The target is large ribosomal subunit protein eL33 from Ignisphaera aggregans.

Target sequence: MSYVSSSTRGIIIGYRKSRARQYCNQVLVKLFTDPKNVARFIGANVVVKDFYNNIYRGRVVRVHSYRNCVVIARFKPNIPGQAIGLYVDLFKT

Starting antibody Fv, numbered sequentially along each chain: VH: QVQLVQSGAEVKKPGSSVKVSCKASGYTFRDYDMHWVRQAPGQGLEWMGVINPNYNLTDYNQRFKGRVTITADESTSTAYMELSSLRSEDTAVYYCAREDDDYYALDYWGQGTLVTVSS VL: DIVMTQTPLSLSVTPGQPASISCRSSRSLQDSEGNTYLHWYLQKPGQSPQLLIYKVSNRFIGVPDRFSGSGSGTDFTLKISRVEAEDVGVYYCSQSFLKPFTFGQGTKLEIK

The two are predicted to dock like this:
């Protein structure tokens, strides 16, 4: 049983900086995992698919909140604001 | 110019609580995480916790075993740290400090608030 | 928790002479994008800490160029090329890679 060692799901909760500034290249993602496992996802791949089946890929840069299971991910290219609230997949290769 | 102004010194009895305020000016409060760091007399620096005021996300140093609560009030640009069940070893200067997401460091600090816990 | 170890814990320096402070972390402070979350602070007597160097080698605004930082991985150094009287205080290295954020024990710099 290795469900916490290689993959989890999450949800985009917003940008790190407010919308009043330029779009931030850092996006907050809440992970559906145990807080003790959050750090294991540093460097993980993040994949999200939008309503039009476009696929966006990013990487976990660091943990933002251990207590709340929130990480910071950077996407290339930056995702649009419409992606807030979308489910994502996180995994390490 | 960024400025963090903290509430004044306090003298407390063991078992009570203290709440220290940190009023921010010179920047958009919700855009920066606010940290709390303490320094016991003659000792080094000890990180207590952080709040992201935009999303109301917190983290705490587990050494405090749930005695620390950090909150923020956007309307007054003020962060608060409450430490409960005070002990004599909690006597320290308590600092608020801002983290910038470009520096990833505590770039501006409050003047410090001395909390003395004595019986 | 990431342990930050400073050496020496105390320095006494003749004005105009160089000073060097080492900091070692118990694990790498570098993320997958190459950022290294190691910082240096100075606490002058009776004052709050102030940021000197962020991300290993970047001087914060207003910090004189006689201060420089270097290092990688787990080993880091702060250098002062010519110590001045205003440099007295306690120097701390710190990591912001993982929470809880942690600090070295401090290095007290004095003028002799």
């Amino acid at each position: 049983m290795s469900y916490v060692s290689s993959s989890t799901r999450g949800i985009i909760i917003g940008y790190r900086k407010s919308r009043a500034r330029q779009y931030c290249n850092q996006v907050l993602v809440k992970l559906f995992t145990d807080p003790k496992n959050v750090a294991r996802f540093i460097g993980a791949n993040v994949v999200v698919k939008d309503f039009y089946n476009n696929i966006y890929r990013g990487r976990v840069v660091r943990v933002h909140s251990y207590r709340n299971c929130v990480v910071i991910a950077r996407f290339k290219p930056n995702i649009p604001g419409q992606a807030i609230g979308l489910y994502v997949d996180l995994f390490k290769t | 110019q960024v400025q963090l102004v903290q509430s004044g010194a306090e003298v407390k009895k063991p078992g009570s609580s203290v709440k220290v305020s940190c009023k921010a000016s010179g920047y958009t409060f919700r855009d920066y995480d606010m940290h709390w760091v303490r320094q016991a007399p003659g000792q080094g620096l000890e990180w207590m916790g952080v709040i992201n005021p935009n999303y109301n996300l917190t983290d705490y140093n587990q050494r405090f075993k749930g005695r620390v609560t950090i909150t923020a009030d956007e309307s007054t640009s003020t962060a608060y740290m409450e430490l409960s069940s005070l002990r004599s070893e909690d006597t320290a200067v308590y600092y608020c400090a801002r983290e910038d997401d470009d520096y990833y460091a505590l770039d501006y600090w409050g003047q410090g608030t001395l909390v003395t816990v004595s019986s | 928790d990431i342990v930050m170890t400073q050496t020496p814990l105390s320095l006494s320096v003749t004005p105009g002479q160089p000073a060097s402070i080492s900091c070692r972390s118990s694990r790498s402070l570098q993320d997958s994008e190459g950022n290294t979350y190691l910082h240096w602070y100075l606490q002058k007597p009776g004052q709050s800490p102030q940021l000197l160097i962020y991300k290993v080698s970047n001087r914060f605004i207003g910090v004189p160029d006689r201060f420089s930082g270097s290092g990688s991985g787990t080993d880091f150094t702060l250098k002062i090329s010519r110590v001045e009287a205003e440099d007295v205080g306690v120097y701390y290295c710190s990591q912001s890679f993982l929470k809880p954020f942690t600090f070295g024990q401090g290095t007290k710099l004095e003028i002799k």

All structures and changes in binding described here were predicted, not measured.

## Mutant 1

Heavy-chain leucine 57 to serine, with light-chain glutamate 33 to aspartate, was predicted to impair binding severely. In the starting design, the first baseline, Leu57 of CDR-H2 lay against the target's His64, Asn68 and Val70, while Glu33 of CDR-L1 formed a salt bridge with its Arg74. The mutant could not be placed reliably. Either shorter side chain may have fallen short of its partners.

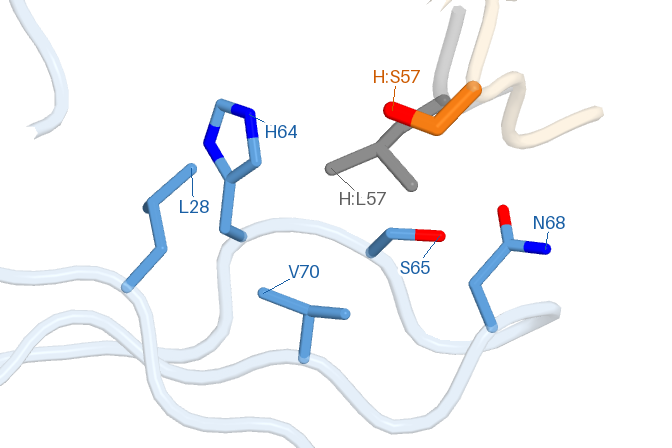
Heavy-chain leucine 57 to serine, overlaid on the baseline pose, with the old side chain gray, the new one orange, and target residues including His64, Asn68 and Val70 blue. Throughout, dashed lines are the polar contacts of just the one model drawn; some don't hold up in repeat predictions, and the text doesn't count them.

## Mutant 2

Changing heavy-chain aspartate 31 to proline was predicted to be very damaging. Asp31, in CDR-H1, had hydrogen-bonded to the target's Ser18, and the mutant's binding mode was uncertain. Proline cannot make that side-chain bond, and its ring may also have distorted the loop.

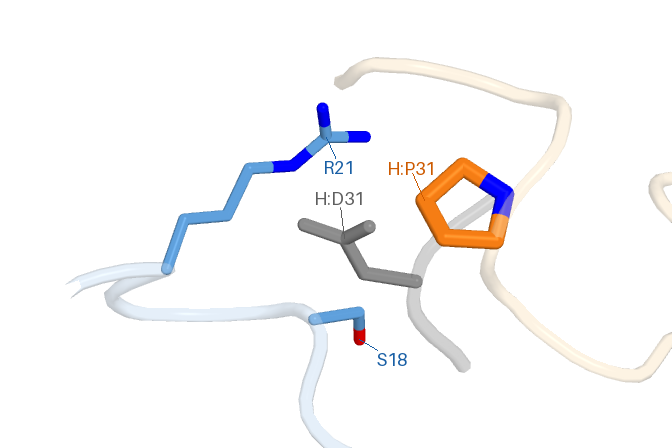
Heavy-chain aspartate 31 to proline, with target Ser18 and Arg21.

## Mutant 3

Together, heavy-chain aspartate 33 to glycine, asparagine 54 to threonine, aspartate 59 to leucine and tyrosine 104 to asparagine were predicted to impair binding greatly. Asp33 had paired with target Arg16, Asn54 had grazed Ser18, Asp59 had hydrogen-bonded to the backbone of Tyr66 and Arg67, and Tyr104 to Gln26. No dependable complex emerged. Removing acids opposite a basic surface is a plausible cause, though no mutation was isolated.

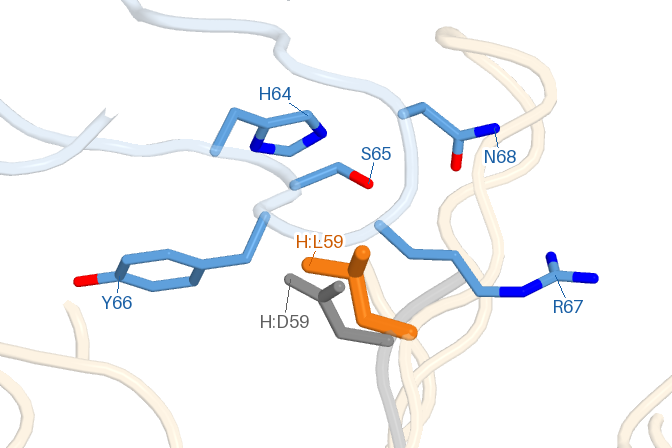
Heavy-chain aspartate 59 to leucine, overlaid on the baseline pose beside target Ser65, Tyr66 and Arg67.

## Mutant 4

Light-chain leucine 98 to glycine and lysine 99 to valine were jointly predicted to be damaging. In CDR-L3, Leu98 had only brushed target Ile42 and Tyr66, whereas Lys99 had rested on Tyr66 and hydrogen-bonded to the His64 backbone. The new pose was unresolved. Valine lacks lysine's reach and amino group, and glycine may have loosened the loop.

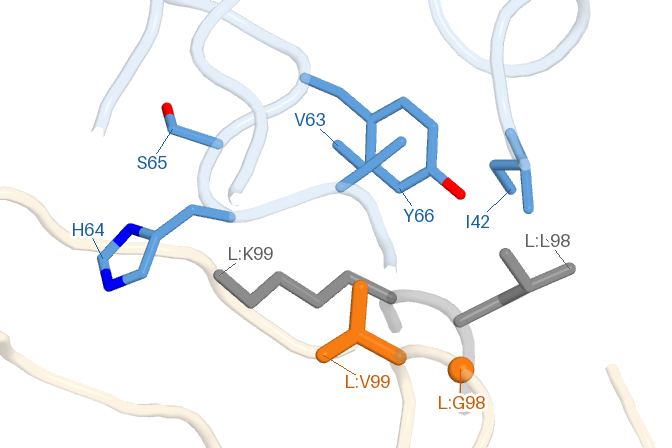
Light-chain leucine 98 to glycine and lysine 99 to valine, near target Ile42, His64 and Tyr66.

## Mutant 5

The pairing of heavy-chain tyrosine 55 to arginine with light-chain tyrosine 37 to aspartate was predicted to impair binding. Tyr55 of CDR-H2 had covered target Gly14, Tyr15 and Leu28 and hydrogen-bonded to the Tyr15 backbone. Tyr37 of CDR-L1 had leaned on target Arg62. The mutant had no trustworthy pose, but losing the rings and adding positive charge near a basic surface could both have hurt.

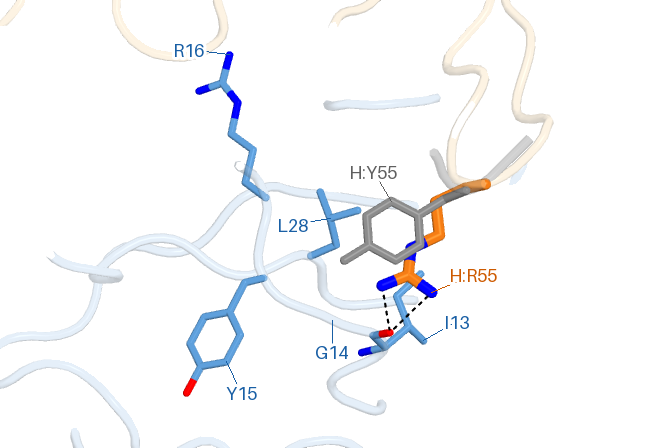
Heavy-chain tyrosine 55 to arginine, with target Gly14, Tyr15, Arg16 and Leu28.

## Mutant 6

Heavy-chain leucine 57 to proline plus light-chain tyrosine 37 to asparagine was predicted to be highly damaging. How this mutant would sit was unclear. Proline probably could not replace leucine against target His64, Asn68 and Val70, and might have bent CDR-H2. Asparagine also offers much less surface to target Arg62 than tyrosine did.

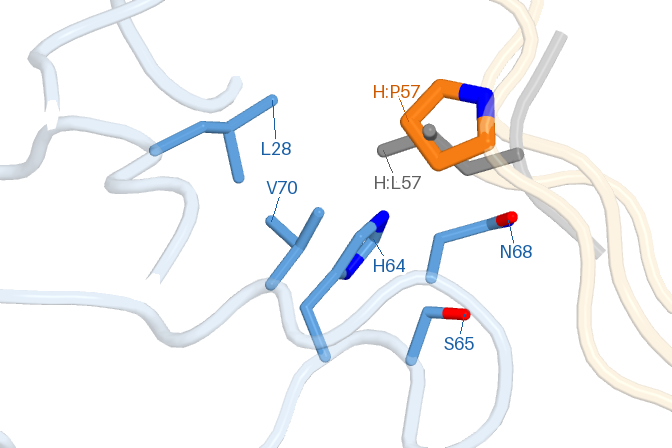
Heavy-chain leucine 57 to proline, facing target His64, Asn68 and Val70.

## Mutant 7

Heavy-chain asparagine 52 to aspartate and threonine 58 to serine were together predicted to improve binding, and this mutant became the baseline. Both CDR-H2 positions kept their contacts. Asp52 still touched and hydrogen-bonded to target His64, while Ser58 bonded to Arg67 and, through its backbone, to Ser65 and Asn68.

Elsewhere, heavy-chain Asp31 met target Arg19, and Asp101 and Asp102 reached Tyr23. Heavy-chain Asp33 lost its salt bridge to Arg16, Asp101 its contact with Lys17, and Tyr104 its bond to Gln26. These exchanges do not clearly explain the gain, although added negative charge may have suited the basic target.

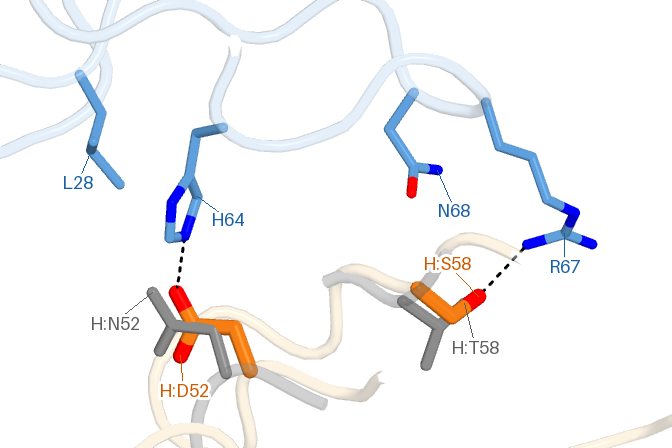
Heavy-chain asparagine 52 to aspartate and threonine 58 to serine, with target His64, Arg67 and Asn68.

## Mutant 8

Combining heavy-chain aspartate 52 to histidine, leucine 57 to asparagine, serine 58 to tryptophan and aspartate 59 to leucine was predicted to impair binding sharply. These CDR-H2 residues had held the target from His64 to Val70, and the mutant gave no credible arrangement. Losing the acids or the leucine's nonpolar contact could have been responsible, as could the added bulk.

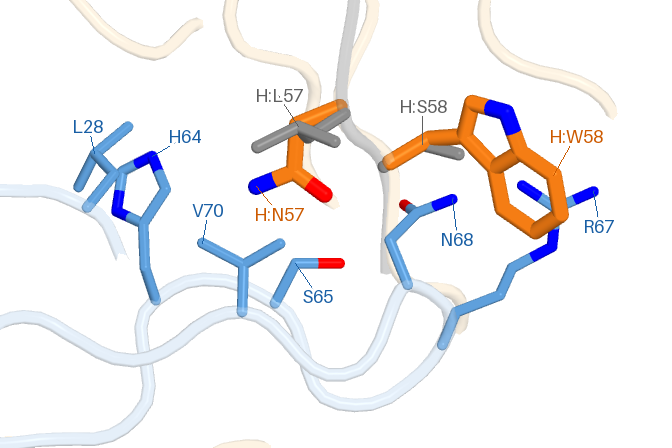
Heavy-chain leucine 57 to asparagine and serine 58 to tryptophan, overlaid on the baseline pose near target Arg67, Asn68 and Val70.

## Mutant 9

On its own, heavy-chain tyrosine 55 to asparagine was predicted to be damaging. Tyrosine had lain over target Gly14 and Leu28 and bonded to the Tyr15 backbone, whereas asparagine only skimmed Leu28 and His64. Heavy-chain Asp101 also lost packing against target Arg16 and Tyr23. With the arginine in mutant 5, this suggested that the site prefers a broad aromatic ring.

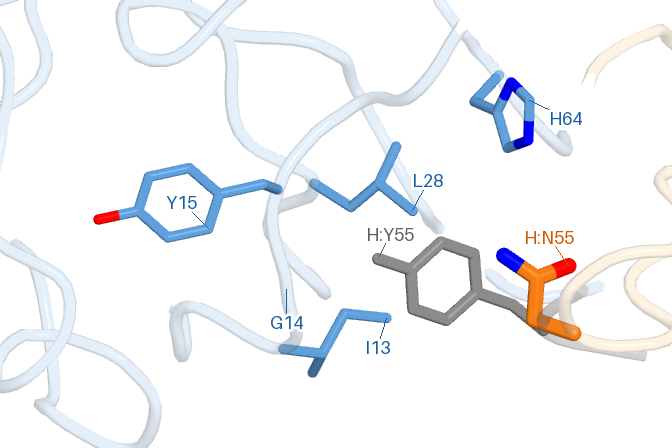
Heavy-chain tyrosine 55 to asparagine, with target Gly14, Tyr15, Leu28 and His64.

## Mutant 10

Heavy-chain aspartate 101 to threonine was predicted to be advantageous and was carried forward. This CDR-H3 aspartate had contacted target Tyr23 and formed a salt bridge with Arg16. Threonine instead hydrogen-bonded to the Lys17 backbone and used its own backbone to bond to Gln26.

Next to it, heavy-chain Asp102 gave up its bond to target Tyr23 but gained contact with Ser18 and a bond to the Arg19 backbone. Heavy-chain Tyr103 also bonded to Arg19, while Asp31 left it. A better fit of the whole loop apparently outweighed the lost salt bridge.

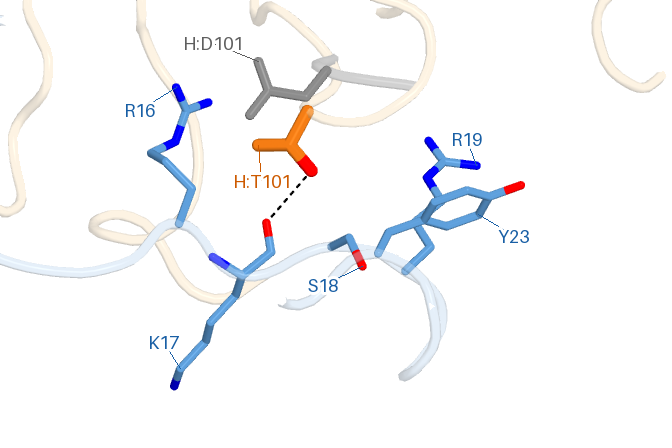
Heavy-chain aspartate 101 to threonine, beside target Arg16, Lys17, Arg19 and Tyr23.

## Mutant 11

Heavy-chain aspartate 33 to asparagine and asparagine 54 to glutamate, with light-chain phenylalanine 97 to histidine and leucine 98 to threonine, were predicted to improve binding. All four entered the baseline. Position 54 in CDR-H2 had lacked a steady contact, but glutamate formed a salt bridge with target Lys17. That lysine also gained a salt bridge from heavy-chain Asp52 and a bond from the Arg30 backbone, and the heavy-chain Thr101 backbone bonded to target Arg16.

Heavy-chain position 33 and light-chain position 98 stayed marginal, and light-chain position 97 traded packing against target Ile42 for a faint contact with Arg62. Heavy-chain Tyr55 lost its hold on target Gly14 and Tyr15, and Asp52 its packing against His64. Surrounding Lys17 with acids is the likeliest source of the gain, though the mutations were not separated.

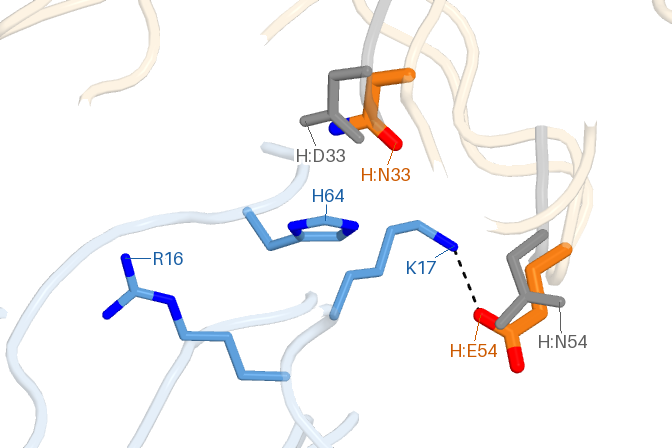
Heavy-chain aspartate 33 to asparagine and asparagine 54 to glutamate, with target Arg16, Lys17 and His64.

## Mutant 12

Mutating heavy-chain aspartate 102 to tryptophan was predicted to impair binding drastically. By now Asp102 had a salt bridge to target Arg19, a hydrogen bond to Gln22, contact with Tyr23 and a backbone bond to Arg16. The mutant's placement was unreliable. A large neutral ring probably could neither fit this polar site nor balance its charge.

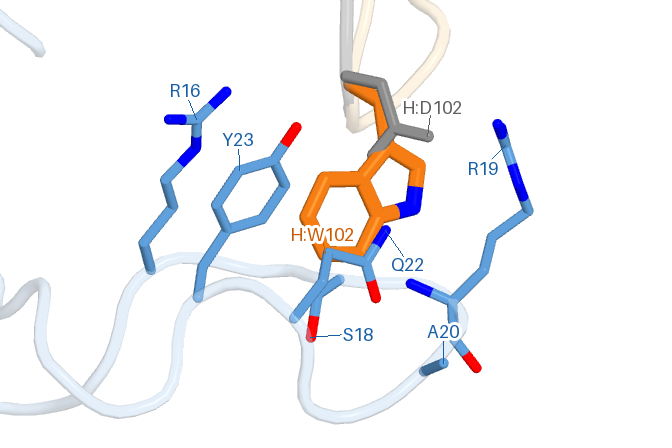
Heavy-chain aspartate 102 to tryptophan, overlaid on the baseline pose among target Arg16, Arg19, Gln22 and Tyr23.

## Mutant 13

Heavy-chain arginine 30 to glutamate, aspartate 31 to phenylalanine and tyrosine 104 to glutamine, plus light-chain glutamate 33 to aspartate, were predicted to be severely damaging. Arg30 had bonded to target Lys17 through its backbone, and Asp31 had only grazed that lysine. Tyr104 had lain against target Arg16 and Arg62, hydrogen-bonding to the former, while Glu33 had touched Val61 and paired with Arg74. No convincing pose was found. The last two mutations altered the most engaged side chains, making them the likelier causes.

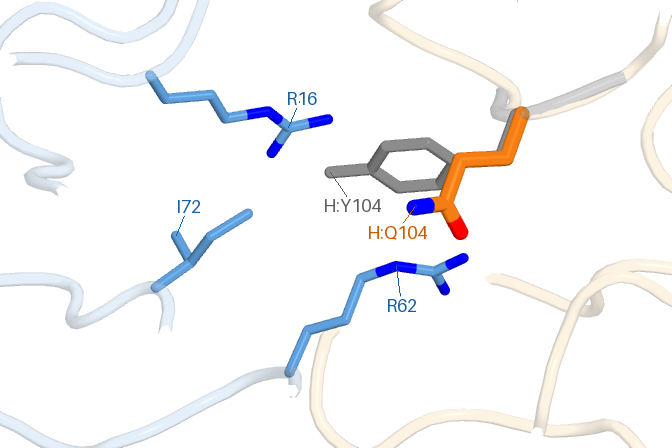
Heavy-chain tyrosine 104 to glutamine, overlaid on the baseline pose with target Arg16, Arg62 and Ile72.

## Mutant 14

Heavy-chain glutamate 54 to tryptophan was predicted to impair binding. The ring rested against target Lys17 in place of the salt bridge. Heavy-chain Asn33 gained a bond to Lys17 and Tyr55 recovered its Gly14 and Tyr15 contacts, but the Asp102 backbone lost its bond to target Arg16. Charge pairing at position 54 seemed to be worth more than extra surface.

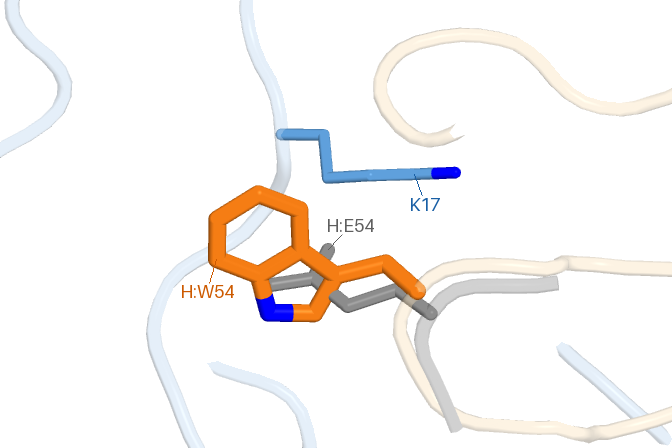
Heavy-chain glutamate 54 to tryptophan, next to target Lys17.

## Mutant 15

Heavy-chain tyrosine 103 to alanine with tyrosine 104 to arginine was predicted to be strongly damaging. Position 103 had no steady contact before or after. Arg104 lost tyrosine's contacts with target Arg16 and put a positive charge beside Arg62. Heavy-chain Asp100 also lost its salt bridge to target Arg19, and the Thr101 and Asp102 backbones let go of Arg16. Repulsion may have displaced CDR-H3, though Tyr103 could also have supported the loop's shape.

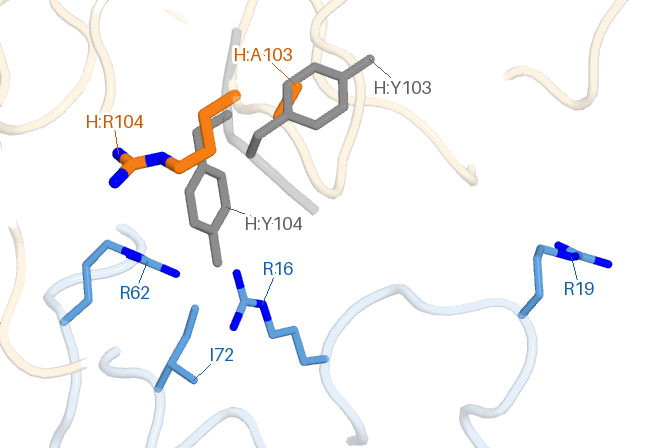
Heavy-chain tyrosine 103 to alanine and tyrosine 104 to arginine, near target Arg16, Arg19 and Arg62.

## Mutant 16

A large loss of binding was predicted for heavy-chain aspartate 31 to glutamine, asparagine 33 to serine, aspartate 102 to asparagine and tyrosine 104 to glutamine together. Positions 31 and 33 made little contact either way, and Gln104 hydrogen-bonded to target Arg16 and Arg62. Asn102, however, exchanged the aspartate's whole network, including the Arg19 salt bridge, for a backbone bond to Tyr23.

New contacts from heavy-chain Tyr32 to target Arg19 and light-chain Tyr37 to Arg62 did not compensate, and heavy-chain Arg30 released Lys17. As in mutant 12, the missing acid at position 102 was a likely contributor.

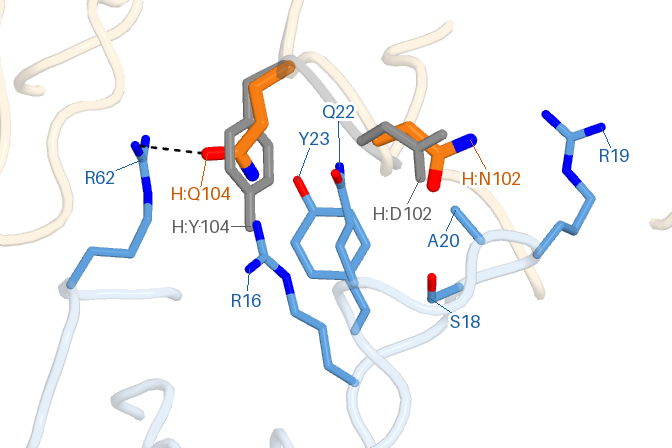
Heavy-chain aspartate 102 to asparagine and tyrosine 104 to glutamine, with target Arg16, Arg19, Tyr23 and Arg62.

## Mutant 17

Heavy-chain serine 58 to phenylalanine was predicted to be tolerated, leaving binding about the same, and was not adopted. The backbone bonds to target Ser65 and Asn68 persisted, and the ring lay against Arg67 where serine had hydrogen-bonded. This position appeared to work mainly through its backbone, so bulk here need not explain mutant 8.

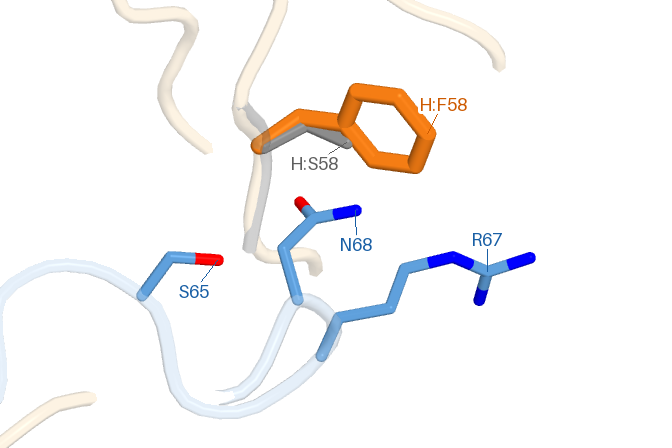
Heavy-chain serine 58 to phenylalanine, with target Ser65, Arg67 and Asn68.

## Final design and target preferences

The best design was mutant 11, which also carried the mutations of mutants 7 and 10. It was predicted to bind far better than the starting design, with a confidently modelled interface.

Final sequence: VH: QVQLVQSGAEVKKPGSSVKVSCKASGYTFRDYNMHWVRQAPGQGLEWMGVIDPEYNLSDYNQRFKGRVTITADESTSTAYMELSSLRSEDTAVYYCAREDTDYYALDYWGQGTLVTVSS VL: DIVMTQTPLSLSVTPGQPASISCRSSRSLQDSEGNTYLHWYLQKPGQSPQLLIYKVSNRFIGVPDRFSGSGSGTDFTLKISRVEAEDVGVYYCSQSHTKPFTFGQGTKLEIK

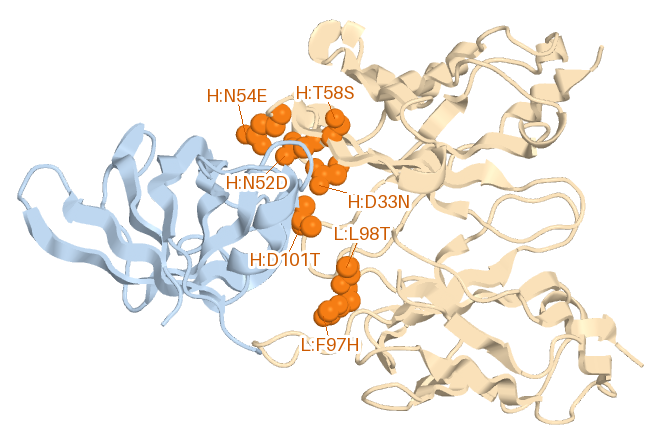
The final complex, with the target pale blue, the binder pale orange and side chains that differ from the start as orange spheres.

The predictions favored acids placed at specific basic residues of the target: heavy-chain Asp52 and Glu54 at Lys17, heavy-chain Asp100 and Asp102 at Arg19, and light-chain Glu33 at Arg74. Placement seemed to matter more than total charge, since threonine outperformed aspartate at heavy-chain position 101.

They also favored tyrosine at heavy-chain position 55, against target Leu28. The target's His64 to Val70 stretch was held by heavy-chain Leu57, Asp59, Tyr60 and the backbone of position 58, where the side chain could vary, along with light-chain Lys99. Heavy-chain Tyr104 spanned target Arg16 and Arg62. Support for keeping Leu57, Asp59, Tyr104, Glu33 and Lys99 was less direct, because they were only changed in combination.

The predictions argued against proline in the contacting parts of CDR-H1 and CDR-H2, positive charge beside the target's arginines, and neutral replacements for the acids at heavy-chain positions 54 and 102.